# Reading an antibody interface with plasma kallikrein

The target is an Apple domain of human plasma kallikrein, the blood protease that releases bradykinin. The site is a surface of strands, loops and a short helical segment, mixing hydrophobic and charged side chains.

Target sequence: CHSKIYPGVDFGGEELNVTFVKGVNVCQETCTKMIRCQFFTYSLLPEDCKEEKCKCFLRLSMDGSPTRIAYGTQGSSGYSLRLC

Starting antibody Fv: VH: EVQLLESGGGLVQPGGSLRLSCAASGFTVYRAFLSWVRQAPGKGLEWVSSITNLGGVIYYADSVKGRFTISRDNSKNTLYLQMNSLRAEDTAVYYCARKPPGFDENKKNMEVWGQGTTVTVSS VL: QAVLTQPASLSASPGASASLTCTLRSGINVGEYIIYWYQQKPGSPPQYLLRYISDAFKQQGSGVPSRFSGSKDASANAGILLISGLQSEDEADYYCMIPHENSAVFGGGTKLTVL

The predicted pose of the binder on its target:
């Protein structure tokens, strides 16, 4: 089961953790392995990246859906594969 | 078919306690996002508490914090609401609901509400 | 003051359209928020209708007719539930809800009368 990746979109919610990973698919895998993570945003902002790794924001909400969605951002968002 | 059935409501004096149950069928409570919502007579809907899937992050409305406890029993596939230190303003029909995760999911995973159970707090 | 404000009542004729508003408090931008809509008939539990952020991020409830749709009016800072082709069974109370500050906040509800 593959969850769609949404370019240019920030999925807002409660922060569980932030980690540096190499690529949006690794960010999704990290969320999927974390029992409480429901969705994520992988930032491509220069200040959020170093040496080919960028911040992976791991998030949740009370119903598993983003509570806010922002458009026109530098990065990509998606869901935990457990939600598939 | 997905169903939720609340029980455990009744008449109780102020300061008393009740435990509400929400029996689930067609899905497992461990993997679901569940909430309690109440409605006082003649009034609108008021969210009470929620529990997320799996590891279970719990949320409470300010009006019930410290008095109510949400929990679930996976072996009985049942959600609970333990209500202590009850007040007249807790008088309501209490509903349980299952929320769908994400936006891109199949239409099979839709939000469902139970029929409700009535709690009356009266001297 | 209140996070969500709904008019207490609204009337419309059979076959017409009704536009139910859910206005967010100043400081909360409707454009970013998910808005849930529910229908409740007397003596019955609420029924999930739909949720909406944008045309790209929305969901229709199971069995809910397509004549029910969500939108937003950014100038009014409001979510909109549009019911077209009104039928007598659409007479009900309608609630909006948003997740806000780790809570689920309901509006006060709108009683829709079809006459």
């Amino acid at each position: 089961c593959h969850s769609k990746i949404y370019p240019g979109v920030d999925f807002g919610g409660e922060e569980l953790n932030v980690t540096f990973v190499k690529g949006v698919n690794v960010c999704q895998e990290t969320c999927t392995k974390m029992i409480r993570c429901q969705f994520f945003t992988y930032s491509l902002l220069p200040e959020d990246c170093k040496e080919e790794k960028c911040k992976c924001f791991l998030r949740l909400s009370m119903d598993g859906s983003p509570t806010r969605i922002a458009y026109g951002t530098q990065g990509s968002s998606g869901y935990s594969l457990r939600l598939c | 078919e997905v169903q939720l059935l609340e029980s455990g409501g009744g008449l109780v004096q102020p300061g008393g306690s009740l435990r509400l149950s929400c029996a689930a069928s067609g899905f497992t409570v461990y993997r679901a996002f569940l909430s309690w919502v109440r409605q006082a007579p003649g009034k609108g809907l008021e969210w009470v508490s929620s529990i997320t899937n799996l590891g279970g992050v719990i949320y409470y409305a300010d009006s019930v914090k410290g008095r109510f406890t949400i929990s679930r029993d996976n072996s009985k596939n049942t959600l609970y609401l333990q209500m202590n230190s009850l007040r007249a303003e807790d008088t309501a029909v209490y509903y349980c609901a299952r929320k769908p995760p994400g936006f891109d999911e199949n239409k099979k995973n839709m939000e469902v509400w139970g029929q409700g159970t009535t709690v009356t707090v009266s001297s | 003051q209140a996070v969500l404000t709904q008019p207490a009542s609204l009337s419309a004729s059979p076959g017409a359209s009704a536009s139910l508003t859910c206005t967010l408090r100043s400081g909360i931008n409707v454009g970013e928020y998910i808005i849930y809509w529910y229908q409740q008939k007397p003596g019955s539990p609420p029924q999930y209708l739909l949720r909406y952020i944008s045309d790209a991020f929305k969901q229709q409830g199971s069995g809910v007719p397509s004549r029910f749709s969500g939108s937003k009016d950014a100038s009014a800072n409001a979510g909109i539930l549009l019911i077209s082709g009104l039928q007598s069974e659409d007479e009900a109370d309608y609630y909006c809800m948003i997740p806000h500050e780790n809570s689920a906040v309901f509006g006060g509800g709108t009683k829709l009368t079809v006459l």

All structures and binding effects described here are computed, not measured. Numbering is sequential along each chain. Antibody residues are labelled heavy-chain or light-chain, and unlabelled residues belong to the target. Each variant is built on the running best, initially the starting design, and compared with it.

## The heavy-chain loops around Met62 and Leu83

The first variant changes heavy-chain tyrosine 59 to phenylalanine. In CDR-H2, the tyrosine hydrogen-bonds to Glu14 and rests against Met62. Predicted affinity holds level. The ring keeps its Met62 contact while the hydrogen bond disappears, suggesting that the hydroxyl contributes little.

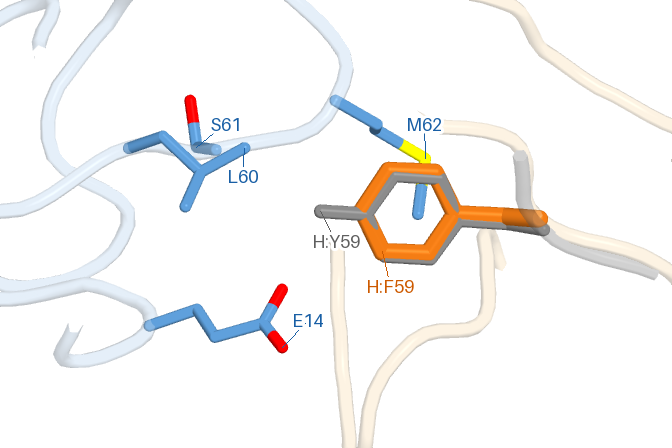
Heavy-chain tyrosine 59 (gray) to phenylalanine (orange), with target Glu14, Leu60, Ser61 and Met62 in blue. Only one of the repeated predictions is pictured each time, with dashes for its possible hydrogen bonds; the discussion ignores those that don't recur across predictions.

In the same loop, heavy-chain asparagine 53 to histidine replaces a residue that only grazes Gln38 and Leu83. The variant scores about the same. Histidine settles against Leu83, apparently adding too little to matter.

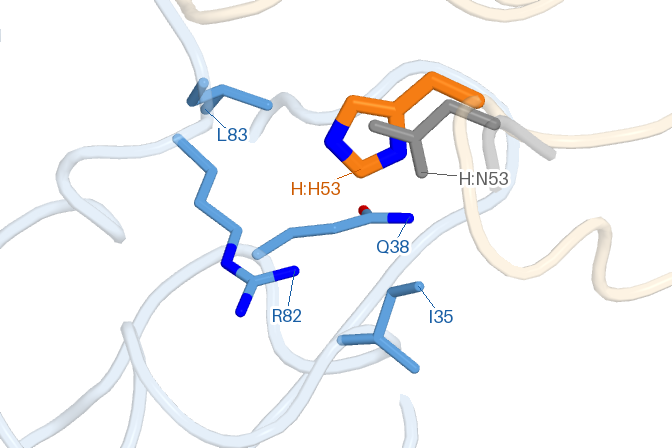
Heavy-chain asparagine 53 to histidine, with target Ile35, Gln38, Arg82 and Leu83.

Heavy-chain threonine 52 to histidine enlarges a side chain lying against Met62. The modelled interaction gets weaker. Histidine keeps that contact and hydrogen-bonds to Gln38 and the Ser61 backbone, but heavy-chain Ser50 loses Met62 and heavy-chain Phe33 loses Gln38. The ring may crowd its neighbours at a cost the new bonds cannot repay.

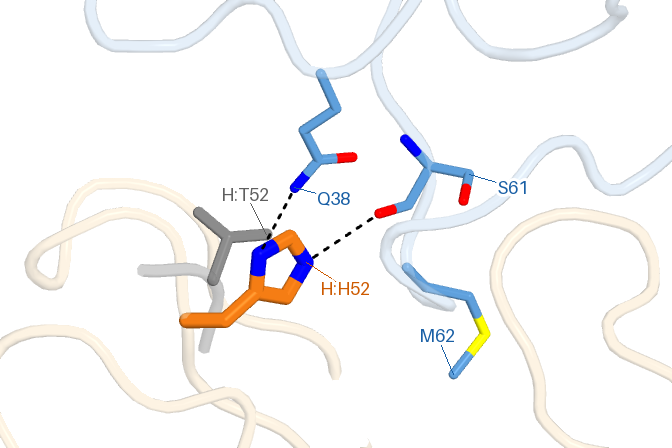
Heavy-chain threonine 52 to histidine, with target Gln38, Ser61 and Met62.

The next variant pairs heavy-chain glycine 55 to alanine with heavy-chain proline 101 to valine. The glycine backbone hydrogen-bonds to Arg36, and the proline, in CDR-H3, touches Leu83. Predicted binding is essentially unchanged. Alanine exchanges the hydrogen bond for contact with Ile35 and Arg36, while valine meets Gly64 and Leu83, so gains and losses may balance.

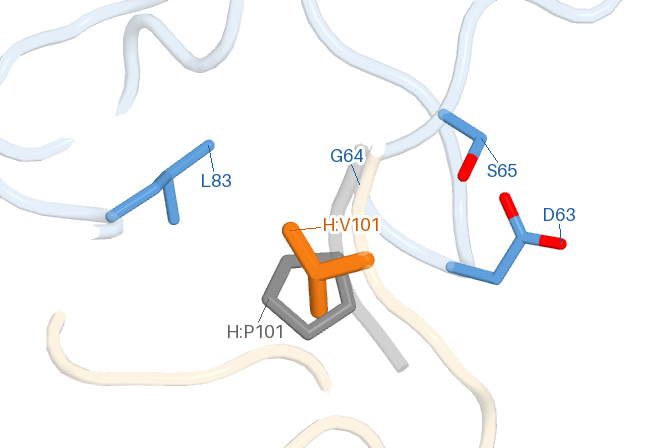
Heavy-chain proline 101 to valine, with target Asp63, Gly64, Ser65 and Leu83.

Heavy-chain phenylalanine 33 to threonine removes a CDR-H1 ring that spans Gln38, Met62, Asp63, Gly64 and Leu83. This scores level with the running best. Threonine retains only Asp63, but heavy-chain Asn53 and Leu54 now reach Leu83, perhaps compensating. A residue with broad contacts can still be replaceable.

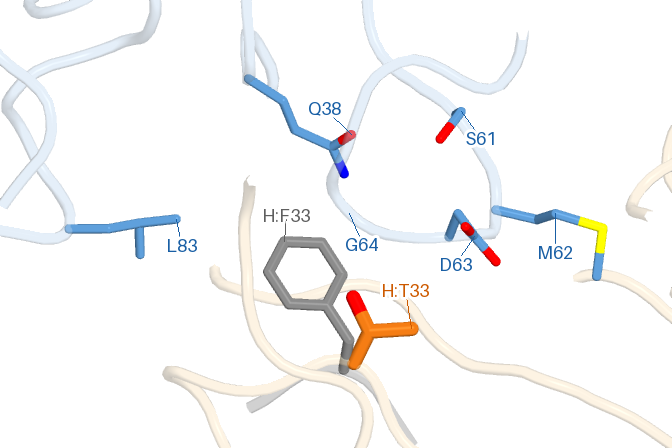
Heavy-chain phenylalanine 33 to threonine, with target Gln38, Met62, Asp63, Gly64 and Leu83.

## The light chain at Ile69 and Tyr71

Light-chain isoleucine 53 to phenylalanine alters a CDR-L2 contact with Ile69. Predicted affinity hardly moves. The ring also reaches Tyr71, but light-chain Phe57 loses Ile69, so contact seems merely redistributed.

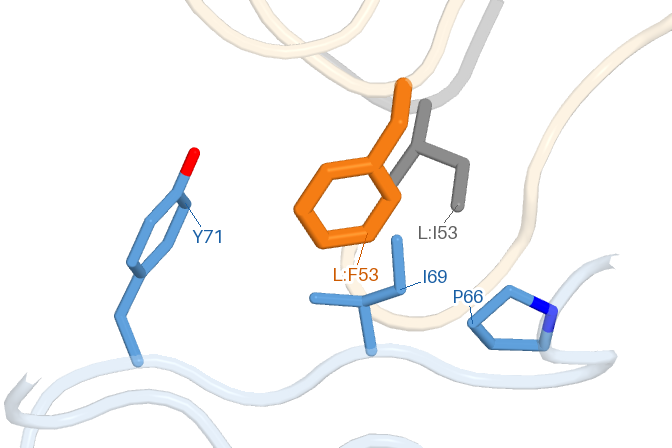
Light-chain isoleucine 53 to phenylalanine, with target Pro66, Ile69 and Tyr71.

Light-chain phenylalanine 57 to isoleucine comes with light-chain alanine 104 to tyrosine. The phenylalanine lies against Tyr6, Phe11, Ile69 and Tyr71, while the alanine, in CDR-L3, brushes Met62. The pair is predicted to weaken binding. The new tyrosine contacts Met62 and hydrogen-bonds to Asp63, but isoleucine fails to reach Phe11. Poorer coverage of the aromatic patch is a plausible cause, though the bulky tyrosine could also contribute.

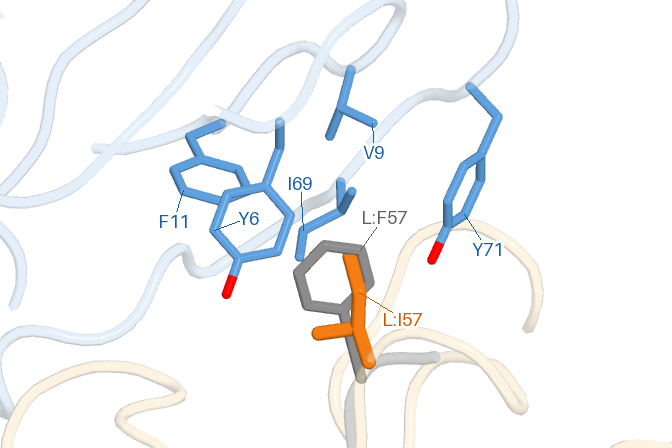
Light-chain phenylalanine 57 to isoleucine, with target Tyr6, Phe11, Ile69 and Tyr71.

## CDR-H3 and the surrounding contacts

Heavy-chain glycine 102 to phenylalanine adds a ring where the backbone hydrogen-bonds to Gly64 and Ser65. Predicted affinity rises slightly, and this becomes the running best. The ring lies against His2 and Tyr79, and the backbone keeps its Ser65 bond. Newly buried surface probably just outweighs the losses, which include the Gly64 bond.

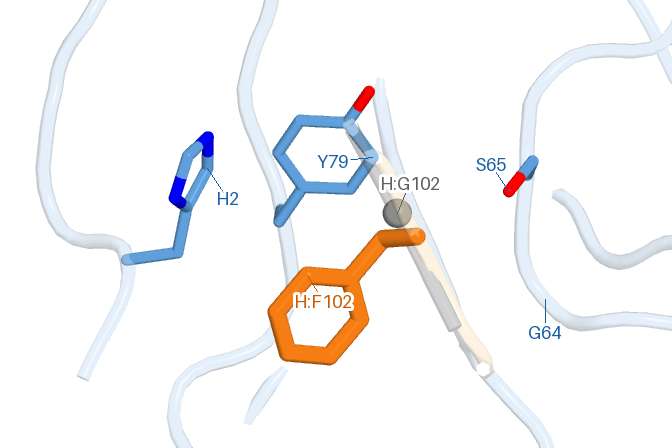
Heavy-chain glycine 102 to phenylalanine, with target His2, Gly64, Ser65 and Tyr79.

Light-chain arginine 51 to serine shortens a framework residue that now only skims Asp63 and Ser65. The modelled interaction is about as strong as before. Serine makes no lasting target contact, but there was apparently little to lose.

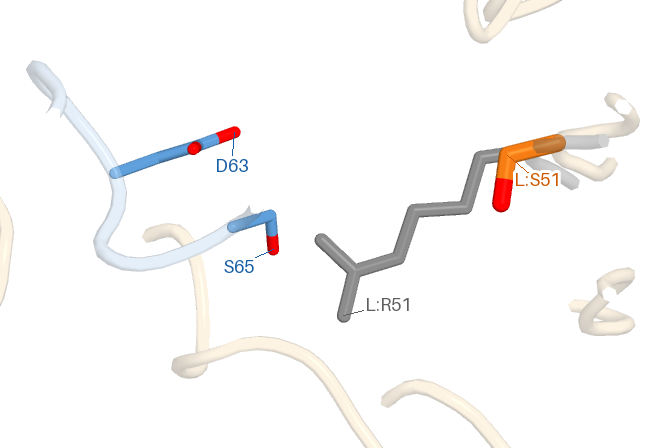
Light-chain arginine 51 to serine, with target Asp63 and Ser65.

Light-chain tyrosine 33 to tryptophan is combined with light-chain phenylalanine 57 to isoleucine. The tyrosine, in CDR-L1, leans on Arg68, and the phenylalanine covers the aromatic patch. The variant scores below the running best. Tryptophan adds contact with Thr67, while isoleucine loses Tyr6 and Phe11. Both variants carrying this isoleucine fare worse, which implicates the missing ring, although the substitution is never tested alone.

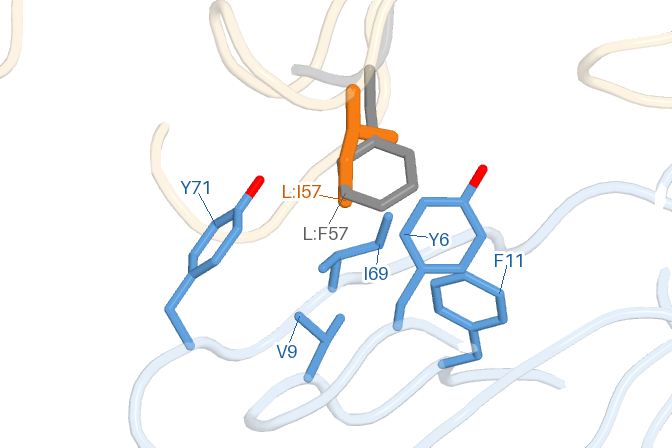
Light-chain phenylalanine 57 to isoleucine, with target Tyr6, Val9, Phe11, Ile69 and Tyr71.

Heavy-chain glycine 55 to glutamate places a negative charge where the backbone bonds to Arg36. Predicted binding stays much the same. Glutamate gives up that bond and touches Ile35, forming no salt bridge with Arg36. Nearby opposite charges do not necessarily pair.

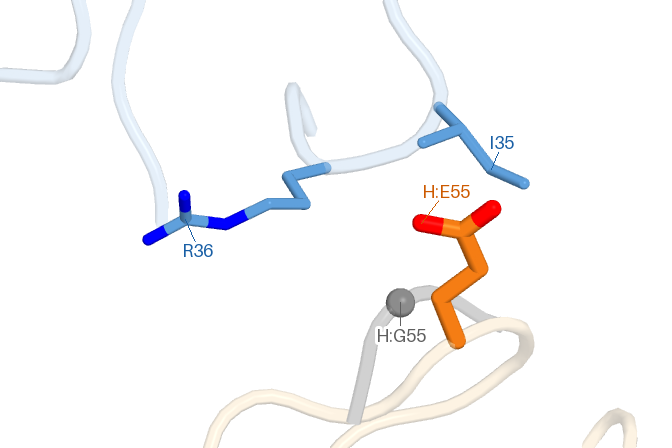
Heavy-chain glycine 55 to glutamate, with target Ile35 and Arg36.

Heavy-chain aspartate 104 to methionine replaces a CDR-H3 residue in marginal contact with His2. Predicted affinity falls slightly. Methionine finds no stable partner, so a polar side chain may better suit this apparently exposed position.

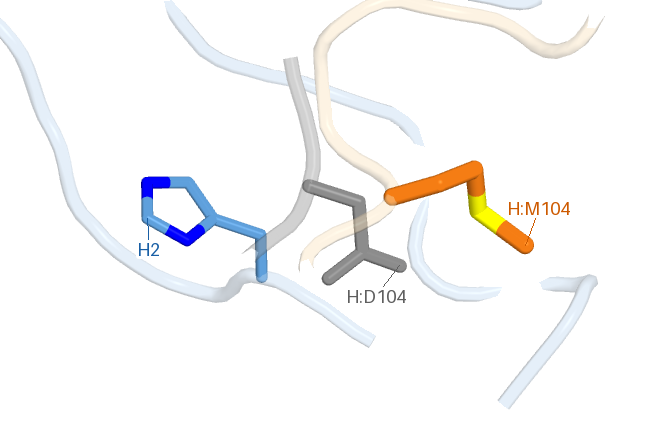
Heavy-chain aspartate 104 to methionine, with target His2.

## Along the stretch from Met62 to Tyr71

Light-chain isoleucine 53 to asparagine is paired with light-chain alanine 104 to arginine. The isoleucine rests on Ile69, and the alanine scarcely reaches Met62. The modelled interaction gets much stronger, and both substitutions enter the running best. Asparagine keeps Ile69 and hydrogen-bonds to Tyr71, while arginine lies along Met62 and forms a salt bridge with Asp63. Heavy-chain Phe33, Pro101 and Phe102 also gain contact with Leu83. Both new side chains look chemically well matched, but the credit cannot be divided between them.

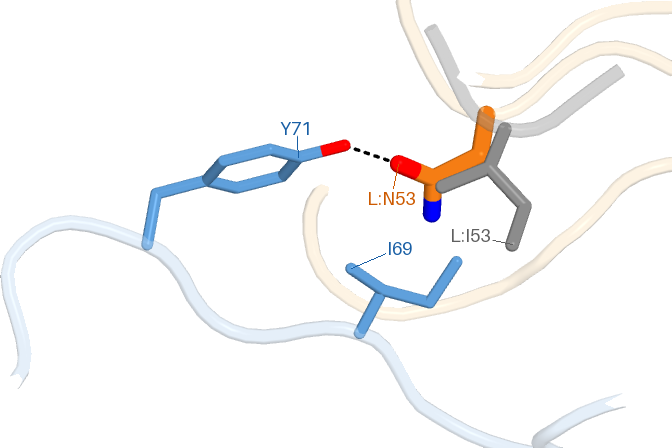
Light-chain isoleucine 53 to asparagine, with target Ile69 and Tyr71.

Heavy-chain tyrosine 59 to tryptophan revisits the contact with Glu14 and Met62. The variant scores alongside the running best. Tryptophan spreads over Leu60, Ser61 and Met62 but loses the Glu14 bond. Every aromatic residue tried here reaches Met62, which may be all the position requires.

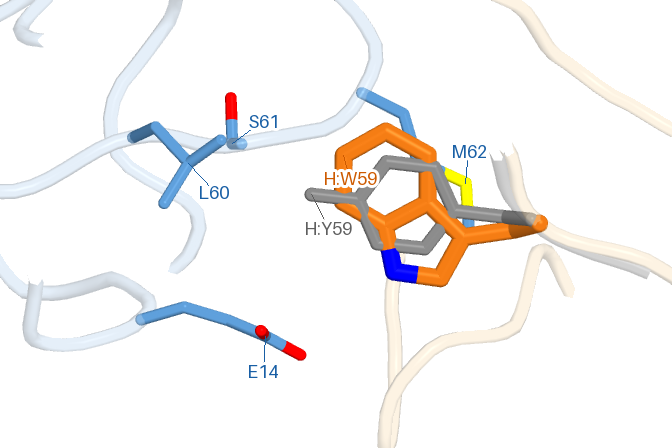
Heavy-chain tyrosine 59 to tryptophan, with target Glu14, Leu60, Ser61 and Met62.

Heavy-chain phenylalanine 102 to glycine restores the original residue where the ring now touches His2, Tyr79 and Leu83. Predicted affinity falls sharply, so phenylalanine stays. Glycine offers only a backbone bond to Ser65. The loss far exceeds the ring's earlier gain, perhaps because the ring has since acquired its Leu83 contact. A side chain's value can depend on the rest of the design.

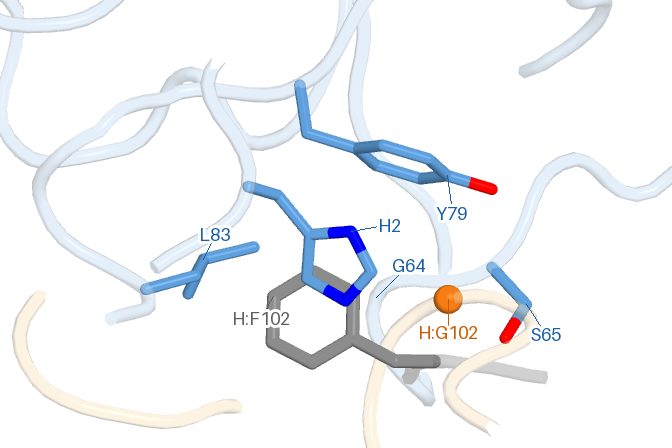
Heavy-chain phenylalanine 102 to glycine, with target His2, Ser65, Tyr79 and Leu83.

Heavy-chain proline 100 to lysine accompanies light-chain proline 99 to lysine. The former grazes Asp63 and Ser65, and the latter, in CDR-L3, touches Thr67. Predicted binding shows no clear change. The heavy-chain lysine finds no steady partner, whereas the light-chain lysine forms a salt bridge with Asp63 and bonds to the backbones of Ser65 and Pro66. The cost of stripping water from the charge may offset these gains, especially with Asp63 already paired.

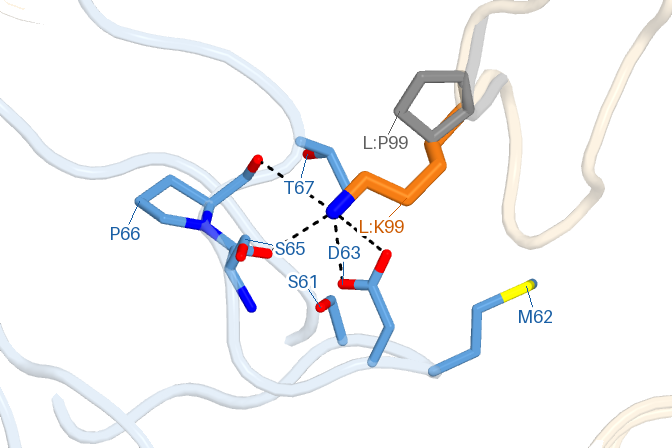
Light-chain proline 99 to lysine, with target Asp63, Ser65, Pro66 and Thr67.

Light-chain alanine 56 to isoleucine enlarges a CDR-L2 residue with no consistent target contact. The substitution is predicted to strengthen binding and joins the running best. Isoleucine only brushes Tyr71, so the contacts do not explain the gain.

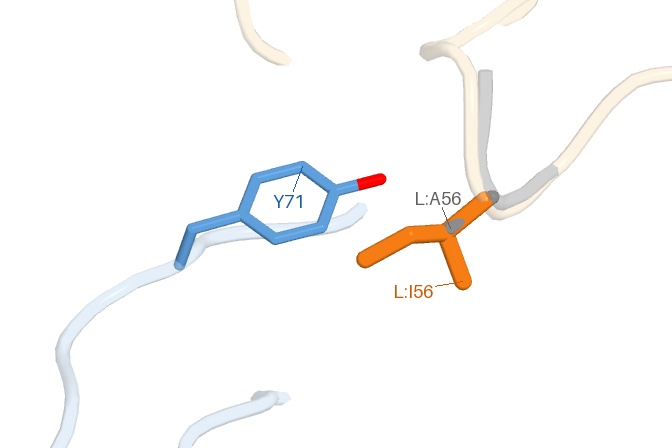
Light-chain alanine 56 to isoleucine, with target Tyr71.

Light-chain arginine 104 to leucine replaces the side chain that lies along Met62 and pairs with Asp63. Predicted affinity is about the same, and arginine is retained. Leucine keeps Met62 without the salt bridge, suggesting that the charge is dispensable. The earlier large gain could therefore reflect added bulk against Met62, light-chain Asn53, or both.

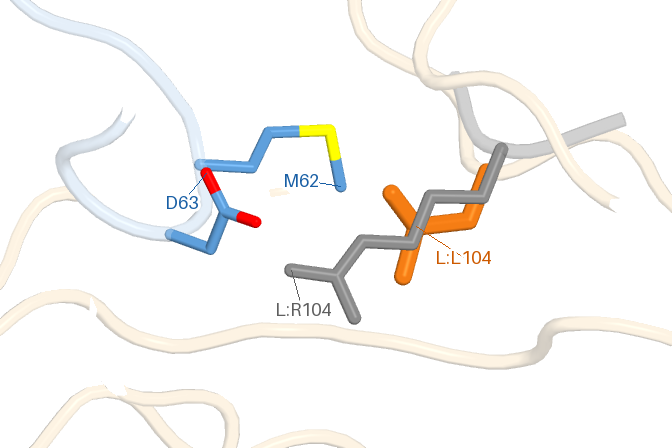
Light-chain arginine 104 to leucine, with target Met62 and Asp63.

## CDR-H2 at Ile35 and Arg36

Heavy-chain glycine 55 to alanine now appears alone, with the glycine only lightly touching Ile35 and Arg36. The modelled interaction holds steady, and glycine stays. The methyl group meets both residues, but as with earlier substitutions here, the extra contact seems to count for little.

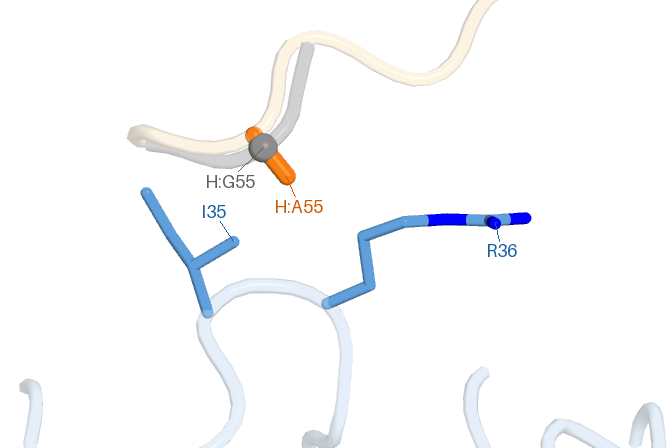
Heavy-chain glycine 55 to alanine, with target Ile35 and Arg36.

## The whole interface

The best design carries heavy-chain glycine 102 to phenylalanine, light-chain isoleucine 53 to asparagine, light-chain alanine 56 to isoleucine and light-chain alanine 104 to arginine. It scores far above the start, and its interface is modelled with confidence.

Final sequence: VH: EVQLLESGGGLVQPGGSLRLSCAASGFTVYRAFLSWVRQAPGKGLEWVSSITNLGGVIYYADSVKGRFTISRDNSKNTLYLQMNSLRAEDTAVYYCARKPPFFDENKKNMEVWGQGTTVTVSS VL: QAVLTQPASLSASPGASASLTCTLRSGINVGEYIIYWYQQKPGSPPQYLLRYNSDIFKQQGSGVPSRFSGSKDASANAGILLISGLQSEDEADYYCMIPHENSRVFGGGTKLTVL

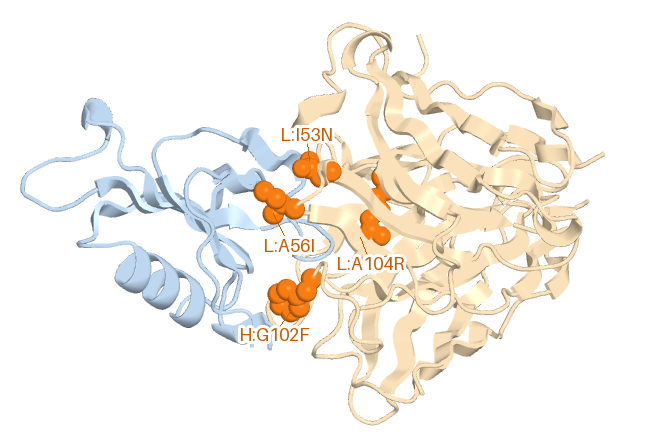
The final complex, with the target pale blue, the antibody pale orange and the substituted side chains as orange spheres.

The predictions favor an aromatic ring at heavy-chain 102, against His2, Tyr79 and Leu83, and probably another at light-chain 57, over Tyr6 and Phe11. They favor asparagine at light-chain 53, bonding to Tyr71, together with arginine or leucine at light-chain 104, against Met62. Isoleucine at light-chain 56 helps for unclear reasons. Around Met62, they prefer compact threonine at heavy-chain 52 and accept any of the tested aromatics at heavy-chain 59.

They argue against removing the rings at heavy-chain 102 and light-chain 57, crowding heavy-chain 52 with histidine and, more mildly, placing methionine at heavy-chain 104. Extra hydrogen bonds or additional positive charge near Asp63 do not reliably raise predicted affinity.